Designing a nanobody against an ASCH domain-containing protein

The target, an ASCH domain-containing protein from Pseudomonadota: MADELGQLVLAGIKCATAGSVWSYESSGKGVPKPGDLSVVTDANDIPLCIIETVQVDVMPFSAVSEEFAATEGEGDGSLDYWRKVHVDFFTRECESSGRRFSQDMLLACERFRVVYPREAGTRTA

The starting nanobody, numbered sequentially along its chain: QVQLVESGGGLVQAGGSLRLSCAASGFDSSTAWVAWYRQAPGKEREWVAAISEDGGDKKYADSVKGRFTISRDNAKNTVYLQMNSLKPEDTAVYYCYVDLTQEYWGQGTQVTVSA

Computed backbone of the complex, before any changes:
């Protein structure tokens, strides 16, 4: 799973990600901000690329759009696929922290671009 | 105990303005994002706006962008929603929300916008 997501980022297919606001706050780092740089790694912590956060929207799980799901680029890029996978992911995350998943849970919906290596993250125009 | 208490609702004519307050107690509101939601009769609850811990980031639902402004005064442990250019479609009970160890909701304040 992690190896697949990193390859989608390198291929320019995955250009967004979503995380729960409460988990960002719990980590002590807070919600991502435009200009932040992050290293994308494979399942063995080997660096694949560096991404830059370009935009962050905060909204509940229930408000995530078809356009954002397509930008995240997982599966067939559909909102239905996005919701199925993310209900499962966030339910597990919440349960591990003694919480309950809710459609009203706030997400940080981050859009990013690959900034290194220079040719990664590009799709054919 | 974590509590959120909304106030400032009322009846207003279309085109008018209201300012809602969400007074927080039992936690330091500067440690968490706070959001406003609303629910009209017979409809599902709808997110309206959210504000970051320090007030530096503010996000709005498309239906209210340019008309509503969220703000906070962390010295008073209070979050505000300034609602301008109100429309009948804005009629709803407005709720304040925070997610700390669990979700917390206020009791709600009624906003009614007459045509």
């Amino acid at each position: 799973m992690a190896d697949e997501l990193g390859q989608l980022v390198l291929a320019g297919i995955k250009c967004a990600t979503a995380g729960s606001v409460w988990s960002y706050e719990s980590s002590g780092k807070g919600v991502p901000k435009p200009g932040d740089l992050s290293v994308v790694t494979d399942a063995n912590d080997i660096p694949l690329c560096i991404i830059e956060t370009v935009q962050v929207d905060v909204m509940p799980f229930s408000a995530v759009s078809e356009e954002f799901a397509a930008t995240e680029g997982e599966g067939d890029g559909s909102l239905d696929y996005w919701r199925k996978v993310h209900v499962d992911f966030f339910t597990r995350e919440c349960e591990s922290s003694g919480r309950r998943f809710s459609q009203d849970m706030l997400l940080a919906c981050e859009r990013f671009r690959v900034v290194y290596p220079r040719e990664a993250g590009t799709r054919t125009a | 105990q974590v509590q959120l208490v909304e106030s400032g609702g009322g009846l207003v004519q279309a085109g008018g303005s209201l300012r809602l307050s969400c007074a927080a107690s039992g936690f330091d509101s500067s440690t968490a994002w706070v959001a406003w939601y609303r629910q009209a009769p017979g409809k599902e609850r709808e997110w309206v706006a959210a504000i970051s811990e320090d007030g530096g980031d503010k996000k709005y639902a498309d239906s209210v962008k340019g008309r509503f402004t969220i703000s906070r005064d962390n010295a008073k442990n209070t979050v505000y929603l300034q609602m301008n250019s109100l429309k009948p479609e804005d009629t709803a009970v407005y709720y304040c929300y925070v997610d700390l160890t669990q979700e917390y909701w206020g009791q709600g304040t009624q906003v009614t916008v007459s045509a």

All structures and binding effects described here are predicted by computation, not measured.

Candidate 1. Problem: The binder's Glu53, in CDR2, sits near the like charge of target Glu25, and its Thr101, in CDR3, grazes target Arg99. What follows from p.Glu53Arg with p.Thr101Asn? Solution: The pair is predicted to weaken binding, so the starting design remains the incumbent, the best so far. Arg53 forms a salt bridge with Glu25, and Asn101 still grazes Arg99. Binder Trp33, however, trades its backbone hydrogen bond with Glu25 for a different hydrogen bond and packing. That rearrangement may offset the new charge pair.

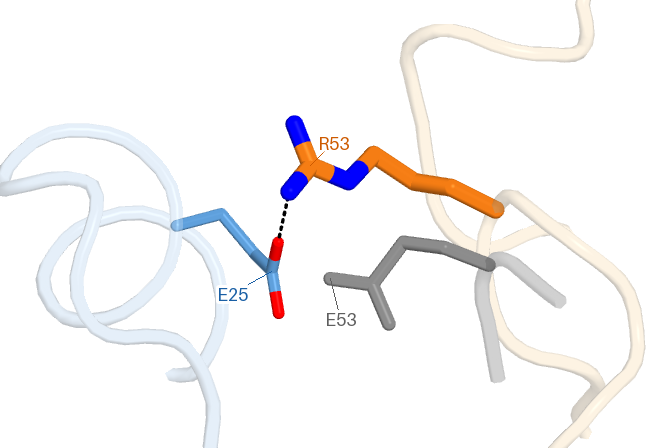
Close-up of p.Glu53Arg beside target Glu25, with the old side chain gray, the new one orange and the target blue. The close-ups each come from a single predicted structure, whose polar contacts are dashed; some don't hold up in repeat predictions, and the text doesn't count them.

Candidate 2. Problem: Binder Tyr97, in CDR3, rests against Leu106 on a target strand, while Thr101 only brushes the target. How does p.Tyr97Gln with p.Thr101Arg fare? Solution: It is strongly disfavored by the calculation and is dropped. No reliable binding arrangement emerges. Polar glutamine probably covers leucine less well than a ring does, and the new arginine may repel target Arg99.

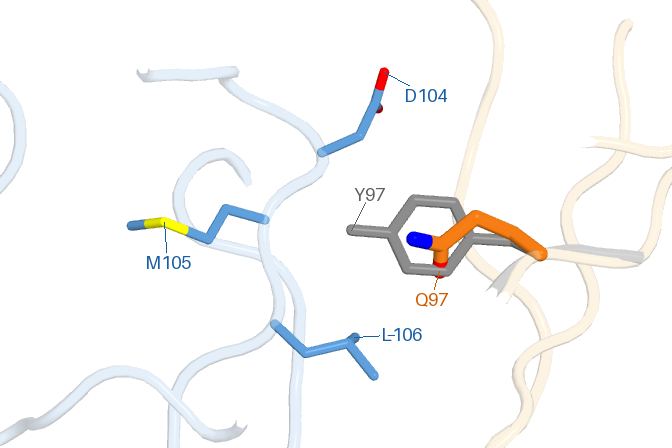
The p.Tyr97Gln variant overlaid on the earlier design's pose, with target Asp104, Met105 and Leu106.

Candidate 3. Problem: Binder Trp33, in CDR1, lies against target Val21, Val31 and Val58 and makes a backbone hydrogen bond with Glu25. Binder Tyr97 meets target Leu106, and Leu100 has a backbone hydrogen bond with target Arg99. What do p.Trp33Phe, p.Tyr97Leu and p.Leu100Ser do together? Solution: They are predicted to diminish binding sharply, and the incumbent stays. The complex cannot be placed with confidence. All three side chains shrink, so lost hydrophobic surface is a plausible cause.

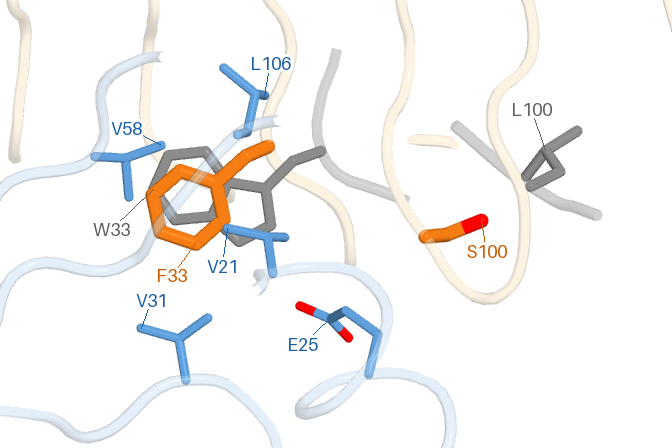
Close-up of p.Trp33Phe and p.Leu100Ser with target Val21, Glu25, Val31, Val58 and Leu106.

Candidate 4. Problem: Binder Asp99, in CDR3, leans on target Trp22 and forms a salt bridge with target Arg99, which binder Thr101 skims. What is the effect of p.Asp99Glu with p.Thr101Ser? Solution: This candidate underperforms in silico and is set aside, its docking uncertain. Glutamate keeps the charge but reaches farther, which may spoil a close fit at Trp22 and Arg99.

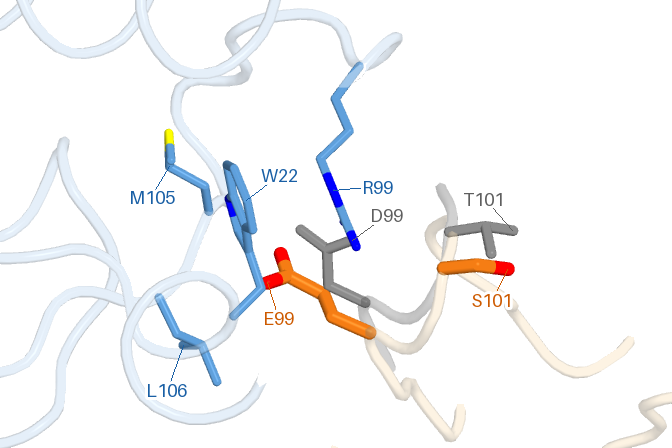
Close-up of p.Asp99Glu and p.Thr101Ser with target Trp22, Arg99, Met105 and Leu106.

Candidate 5. Problem: Binder Lys58, in CDR2, has no lasting contact with the target, and Thr101 has only its faint one with target Arg99. What comes of p.Lys58Thr with p.Thr101Ser? Solution: The combination is predicted to be neutral and is not adopted. Thr58 stays clear, Ser101 still brushes Arg99, and binder Asp57 loses a salt bridge with target Lys33 at no evident net cost. Serine thus seems tolerated at 101, pointing to Glu99 as the likelier liability in candidate 4.

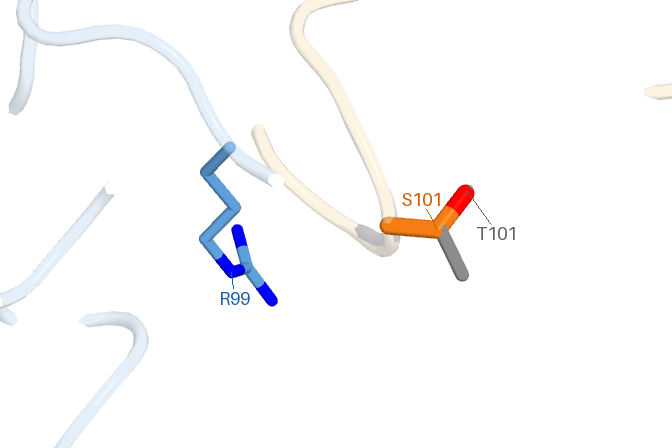
Close-up of p.Thr101Ser beside target Arg99.

Candidate 6. Problem: In the incumbent, Asp57 of CDR2 pairs with target Lys33, and Tyr97 covers target Leu106. How does the design respond to p.Asp57Glu and p.Tyr97Phe? Solution: The calculation disfavors the pair, and neither is kept. One mutation lengthens an acid and the other removes a hydroxyl, but without a dependable model of the complex the cost cannot be assigned to either.

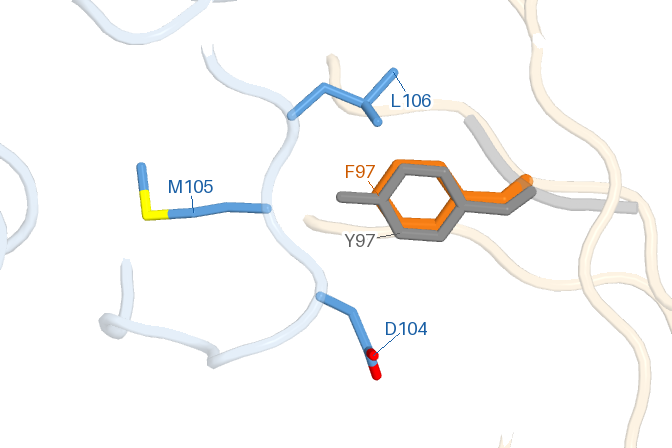
Close-up of p.Tyr97Phe with target Asp104, Met105 and Leu106.

Candidate 7. Problem: Binder Lys59, in CDR2, hydrogen-bonds to the backbone of Val56 on a target strand and lies along Val58. Binder Ala50 makes no steady contact, and Thr101 skims target Arg99. What about p.Ala50Ile, p.Lys59Arg and p.Thr101Ser? Solution: The trio is predicted to be deleterious, leaving the incumbent in place. Its position on the target is unresolved. Since Ser101 appears tolerated, the added bulk at 50 or 59 is the more likely cause.

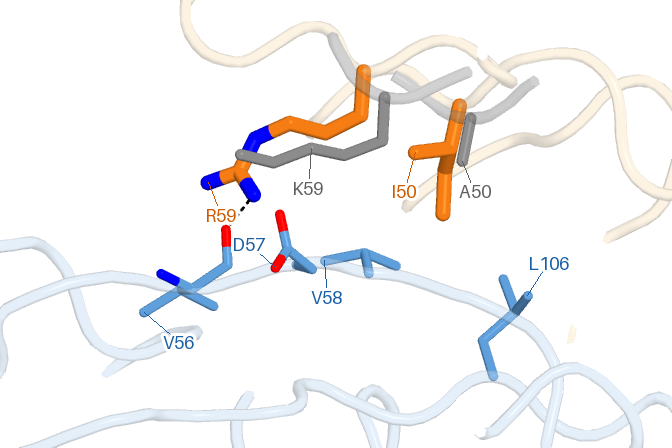
Close-up of p.Lys59Arg and p.Ala50Ile with target Val56, Asp57, Val58 and Leu106.

Candidate 8. Problem: Binder Lys59 engages target Val56 and Val58, and Tyr97 engages target Leu106. What results from p.Lys59Met with p.Tyr97Phe? Solution: The pair is predicted to boost binding, and both mutations enter the new incumbent. Met59 gives up the hydrogen bond but lies against target Asp57 and Val58, while Phe97 still covers Leu106. A flexible, uncharged chain may suit this strand because it packs without burying a charge, though the gain belongs to the pair.

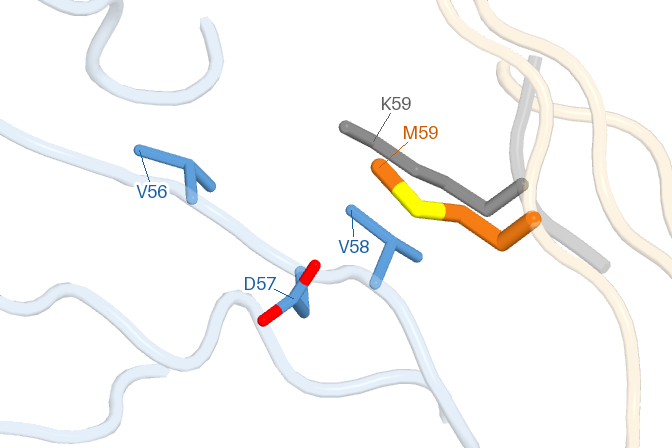
Close-up of p.Lys59Met with target Val56, Asp57 and Val58.

Candidate 9. Problem: Binder Met59 now rests on target Asp57 and Val58, and Thr101 remains at the edge of target Arg99. What happens with p.Met59Lys and p.Thr101Glu? Solution: The candidate underperforms badly in silico and is discarded, with no trustworthy docking. The result fits a preference for methionine at 59, but Glu101 may contribute despite having an opposite charge nearby.

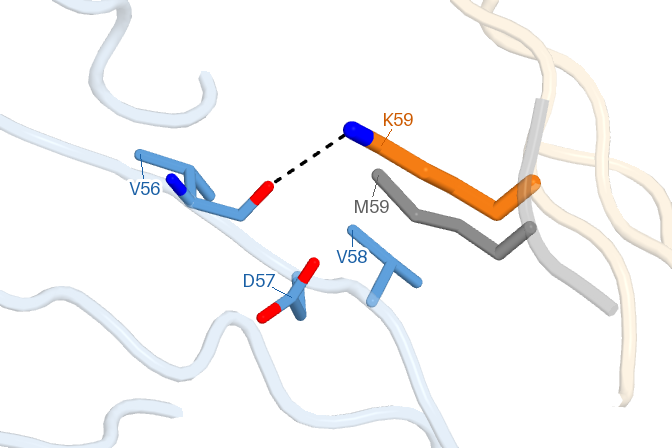
Close-up of p.Met59Lys with target Val56, Asp57 and Val58.

Candidate 10. Problem: Binder Leu100 holds target Arg99 through a backbone hydrogen bond, while neighboring Thr101 hardly reaches it. What do p.Leu100Tyr and p.Thr101Val bring? Solution: Binding is predicted to weaken, so the incumbent stands. The backbone bond passes to Val101, and Tyr100 only grazes Arg99. This suggests that the new side chains shift CDR3 into a less suitable position.

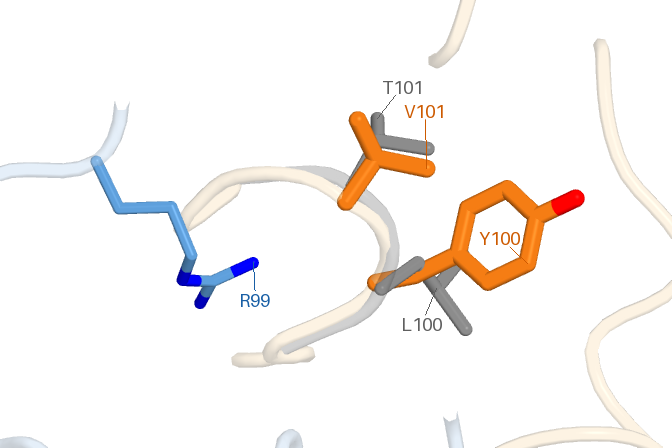
Close-up of p.Leu100Tyr and p.Thr101Val beside target Arg99.

Candidate 11. Problem: Binder Glu53 faces the like charge of target Glu25, and Leu100 has its backbone bond with target Arg99. How do p.Glu53Phe and p.Leu100Phe fare? Solution: They are predicted to be highly deleterious and are not retained. No convincing complex forms in the model. A ring at 100 again accompanies a loss, perhaps by distorting the loop, although Phe53 could also be a poor neighbor for an acid.

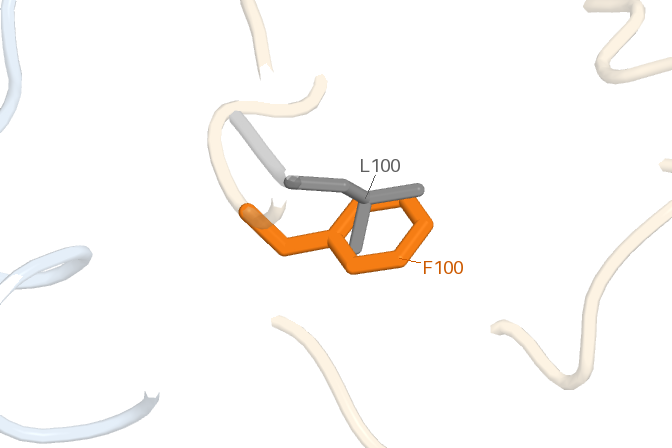
Close-up of p.Leu100Phe, with no target residue near enough to draw.

Candidate 12. Problem: Binder Phe97 sits on target Leu106, and Thr101 lightly touches target Arg99. What is the verdict on p.Phe97Val with p.Thr101Tyr? Solution: The calculation heavily disfavors it, and the incumbent is unchanged. The binding geometry is unsettled. Valine is hydrophobic but may be too short to cover Leu106. Every nonaromatic residue at 97 so far accompanies a large loss, always alongside other mutations.

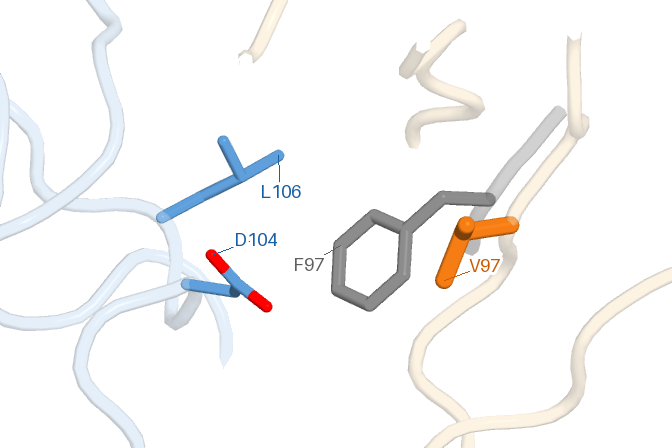
Close-up of p.Phe97Val with target Asp104 and Leu106.

Candidate 13. Problem: Binder Thr31, in CDR1, just brushes target Glu25, as Thr101 does target Arg99. What do p.Thr31Val and p.Thr101Asp change? Solution: Their effect is predicted to be neutral, and neither is carried forward. Both contacts remain faint, and Asp101 forms no salt bridge with Arg99. These side chains are probably too peripheral for the swaps to matter much.

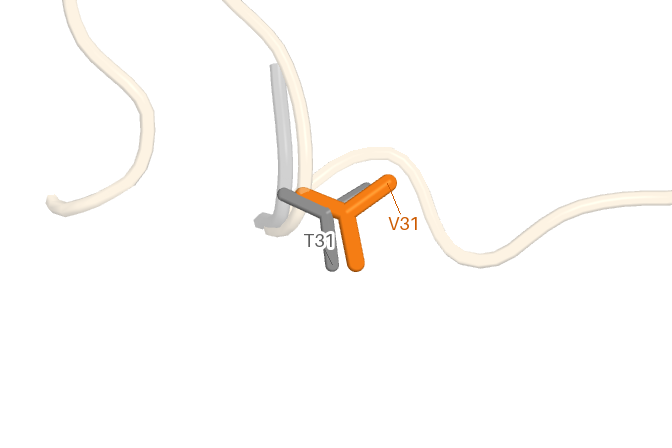
Close-up of p.Thr31Val, with no target residue within drawing range.

Candidate 14. Problem: Binder Ala32, in CDR1, skims target Glu25, Thr101 skims target Arg99, and binder Asp57 has no stable partner in this incumbent. What follows from p.Ala32Val, p.Asp57Ser and p.Thr101Gln? Solution: The set is predicted to diminish binding and is dropped. Val32 and Gln101 touch the target only lightly, and Ser57 finds no partner. The contacts do not explain the loss.

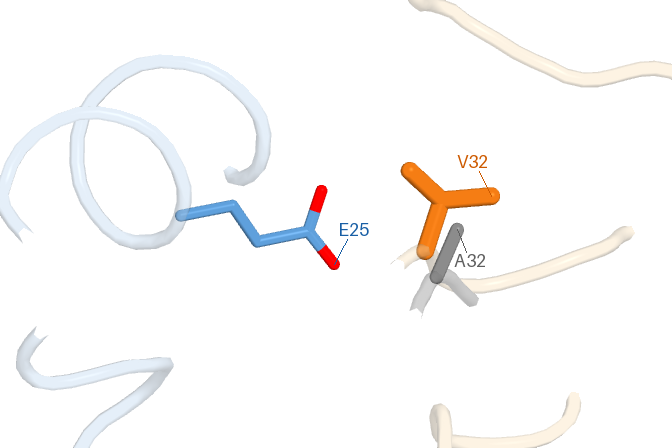
Close-up of p.Ala32Val beside target Glu25.

Candidate 15. Problem: With the same faint contacts from binder Ala32 and Thr101, what do p.Ala32Val and p.Thr101Gln do while binder Asp57 stays? Solution: This pair outperforms the incumbent in silico and replaces it. Val32 now presses against Glu25 on the target's helix, plausibly filling space that alanine leaves open, while Gln101 still grazes Arg99. Candidate 14 differs only by Ser57, so that mutation is unfavorable in this background.

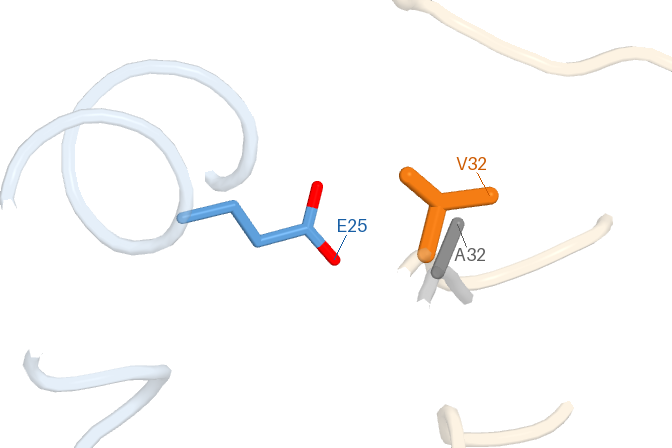
Close-up of p.Ala32Val with target Glu25.

Candidate 16. Problem: Binder Ala35, in CDR1, just reaches target Leu106, and Met59 lies along target Asp57 and Val58. How does p.Ala35Lys with p.Met59Tyr perform? Solution: It is predicted to weaken binding greatly and is rejected. The model finds no secure placement. Lysine would put a long, charged chain beside a hydrophobic residue, and a rigid tyrosine may follow the strand less well than methionine.

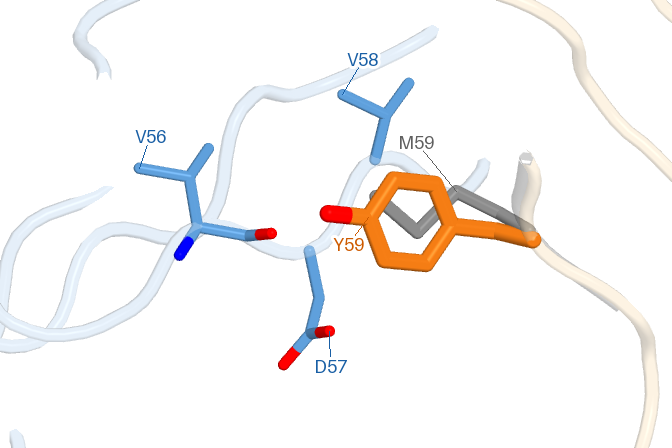
The p.Met59Tyr variant superimposed on the earlier design's pose, with target Val56, Asp57 and Val58.

Candidate 17. Problem: Binder Phe97 covers target Leu106, and Asp99 touches target Trp22 while pairing with Arg99. What do p.Phe97Leu and p.Asp99Gln do? Solution: The predicted effect is severely deleterious, and the incumbent holds. No pose is reliable enough to inspect. The ring at 97 is gone and neutral glutamine cannot form the salt bridge, so either mutation could account for the loss.

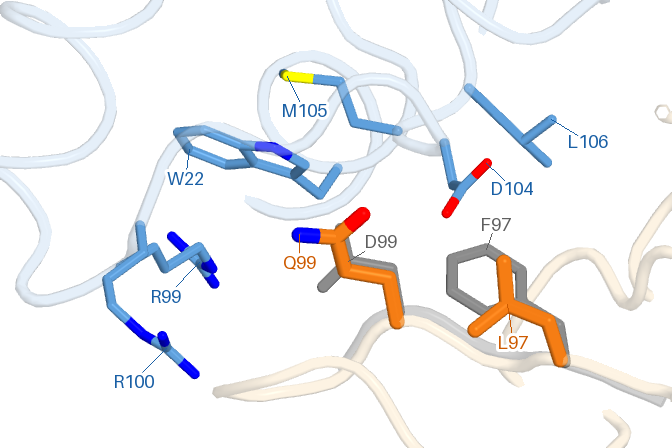
Close-up of p.Asp99Gln and p.Phe97Leu with target Trp22, Arg99, Arg100, Asp104, Met105 and Leu106.

Candidate 18. Problem: Binder Glu103, in CDR3, hydrogen-bonds to target Ser102 but sits near the like charge of Asp104. Binder Asp57 pairs with target Lys33 in this incumbent, and Val34 of CDR1 has no regular contact. What comes of p.Val34Met, p.Asp57Ser and p.Glu103Leu? Solution: Together they are predicted to be beneficial, and all three join the incumbent. Leu103 only brushes Ser102 and Asp104, Met34 and Ser57 make no steady contact, and binder Leu100 gains a backbone hydrogen bond with target Trp22. Relieved repulsion and a better seated CDR3 may outweigh the lost polar contacts. Ser57, unfavorable earlier, may simply be carried along.

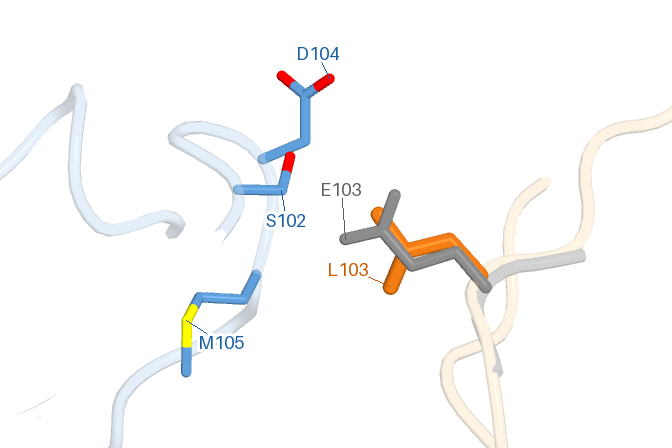
Close-up of p.Glu103Leu with target Ser102, Asp104 and Met105.

Candidate 19. Problem: Binder Glu53 is still near target Glu25, and Met59 rests on target Asp57 and Val58. What is the effect of p.Glu53Ser with p.Met59Lys? Solution: The pair is disfavored by the calculation and is not kept. Ser53 makes no lasting contact. Lys59 regains its bond to the backbone of target Val56, lies on Val58 and forms a salt bridge with Asp57. These contacts do not explain the loss, though stripping water from lysine may cost more than they repay.

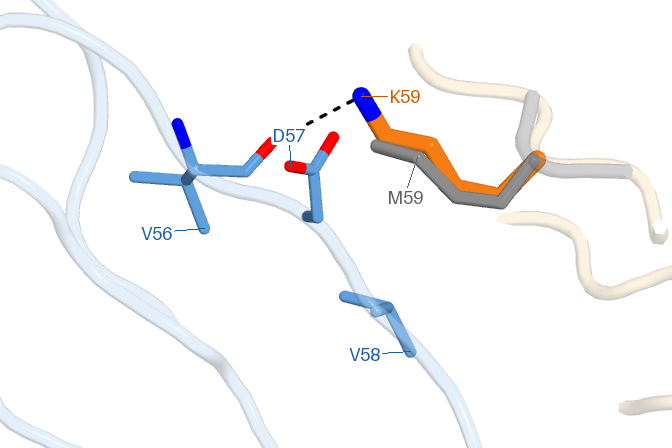
Close-up of p.Met59Lys beside target Val56, Asp57 and Val58.

The best design overall is candidate 18: QVQLVESGGGLVQAGGSLRLSCAASGFDSSTVWMAWYRQAPGKEREWVAAISEDGGSKMYADSVKGRFTISRDNAKNTVYLQMNSLKPEDTAVYYCFVDLQQLYWGQGTQVTVSA

It carries p.Ala32Val, p.Val34Met, p.Asp57Ser, p.Lys59Met, p.Tyr97Phe, p.Thr101Gln and p.Glu103Leu. It far outperforms the starting design in silico, and its predicted interface is moderately confident.

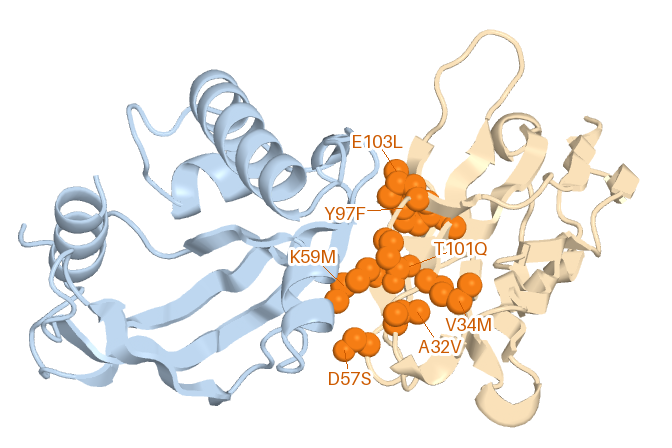
The whole final complex, with the target pale blue, the binder pale orange and the side chains that differ from the start as orange spheres.

What does this target want from a binder? The predictions favor hydrophobic coverage: Trp33 against the target's three valines, an aromatic ring at 97 over target Leu106 and Asp104, flexible Met59 along the target's strand, and Val32 against target Glu25. In CDR3 they favor a short acid at 99 for target Arg99 and Trp22, leucine at 100 with its backbone bonds to those same residues, and an uncharged residue at 103 near target Asp104. The binder's framework, never varied here, also contributes: Tyr37, Arg45 and Trp105 surround target Asp104, and Trp47 rests on target Met59 and Pro60.

The predictions argue against losing the ring at 97, lengthening or neutralizing Asp99, placing a ring at 100, or putting lysine, arginine or tyrosine at 59. They give no support to replacing Glu53 merely because it faces another acid, and a new salt bridge does not by itself signal a better design. Because the mutations come in groups, most of these preferences remain inferences about individual positions.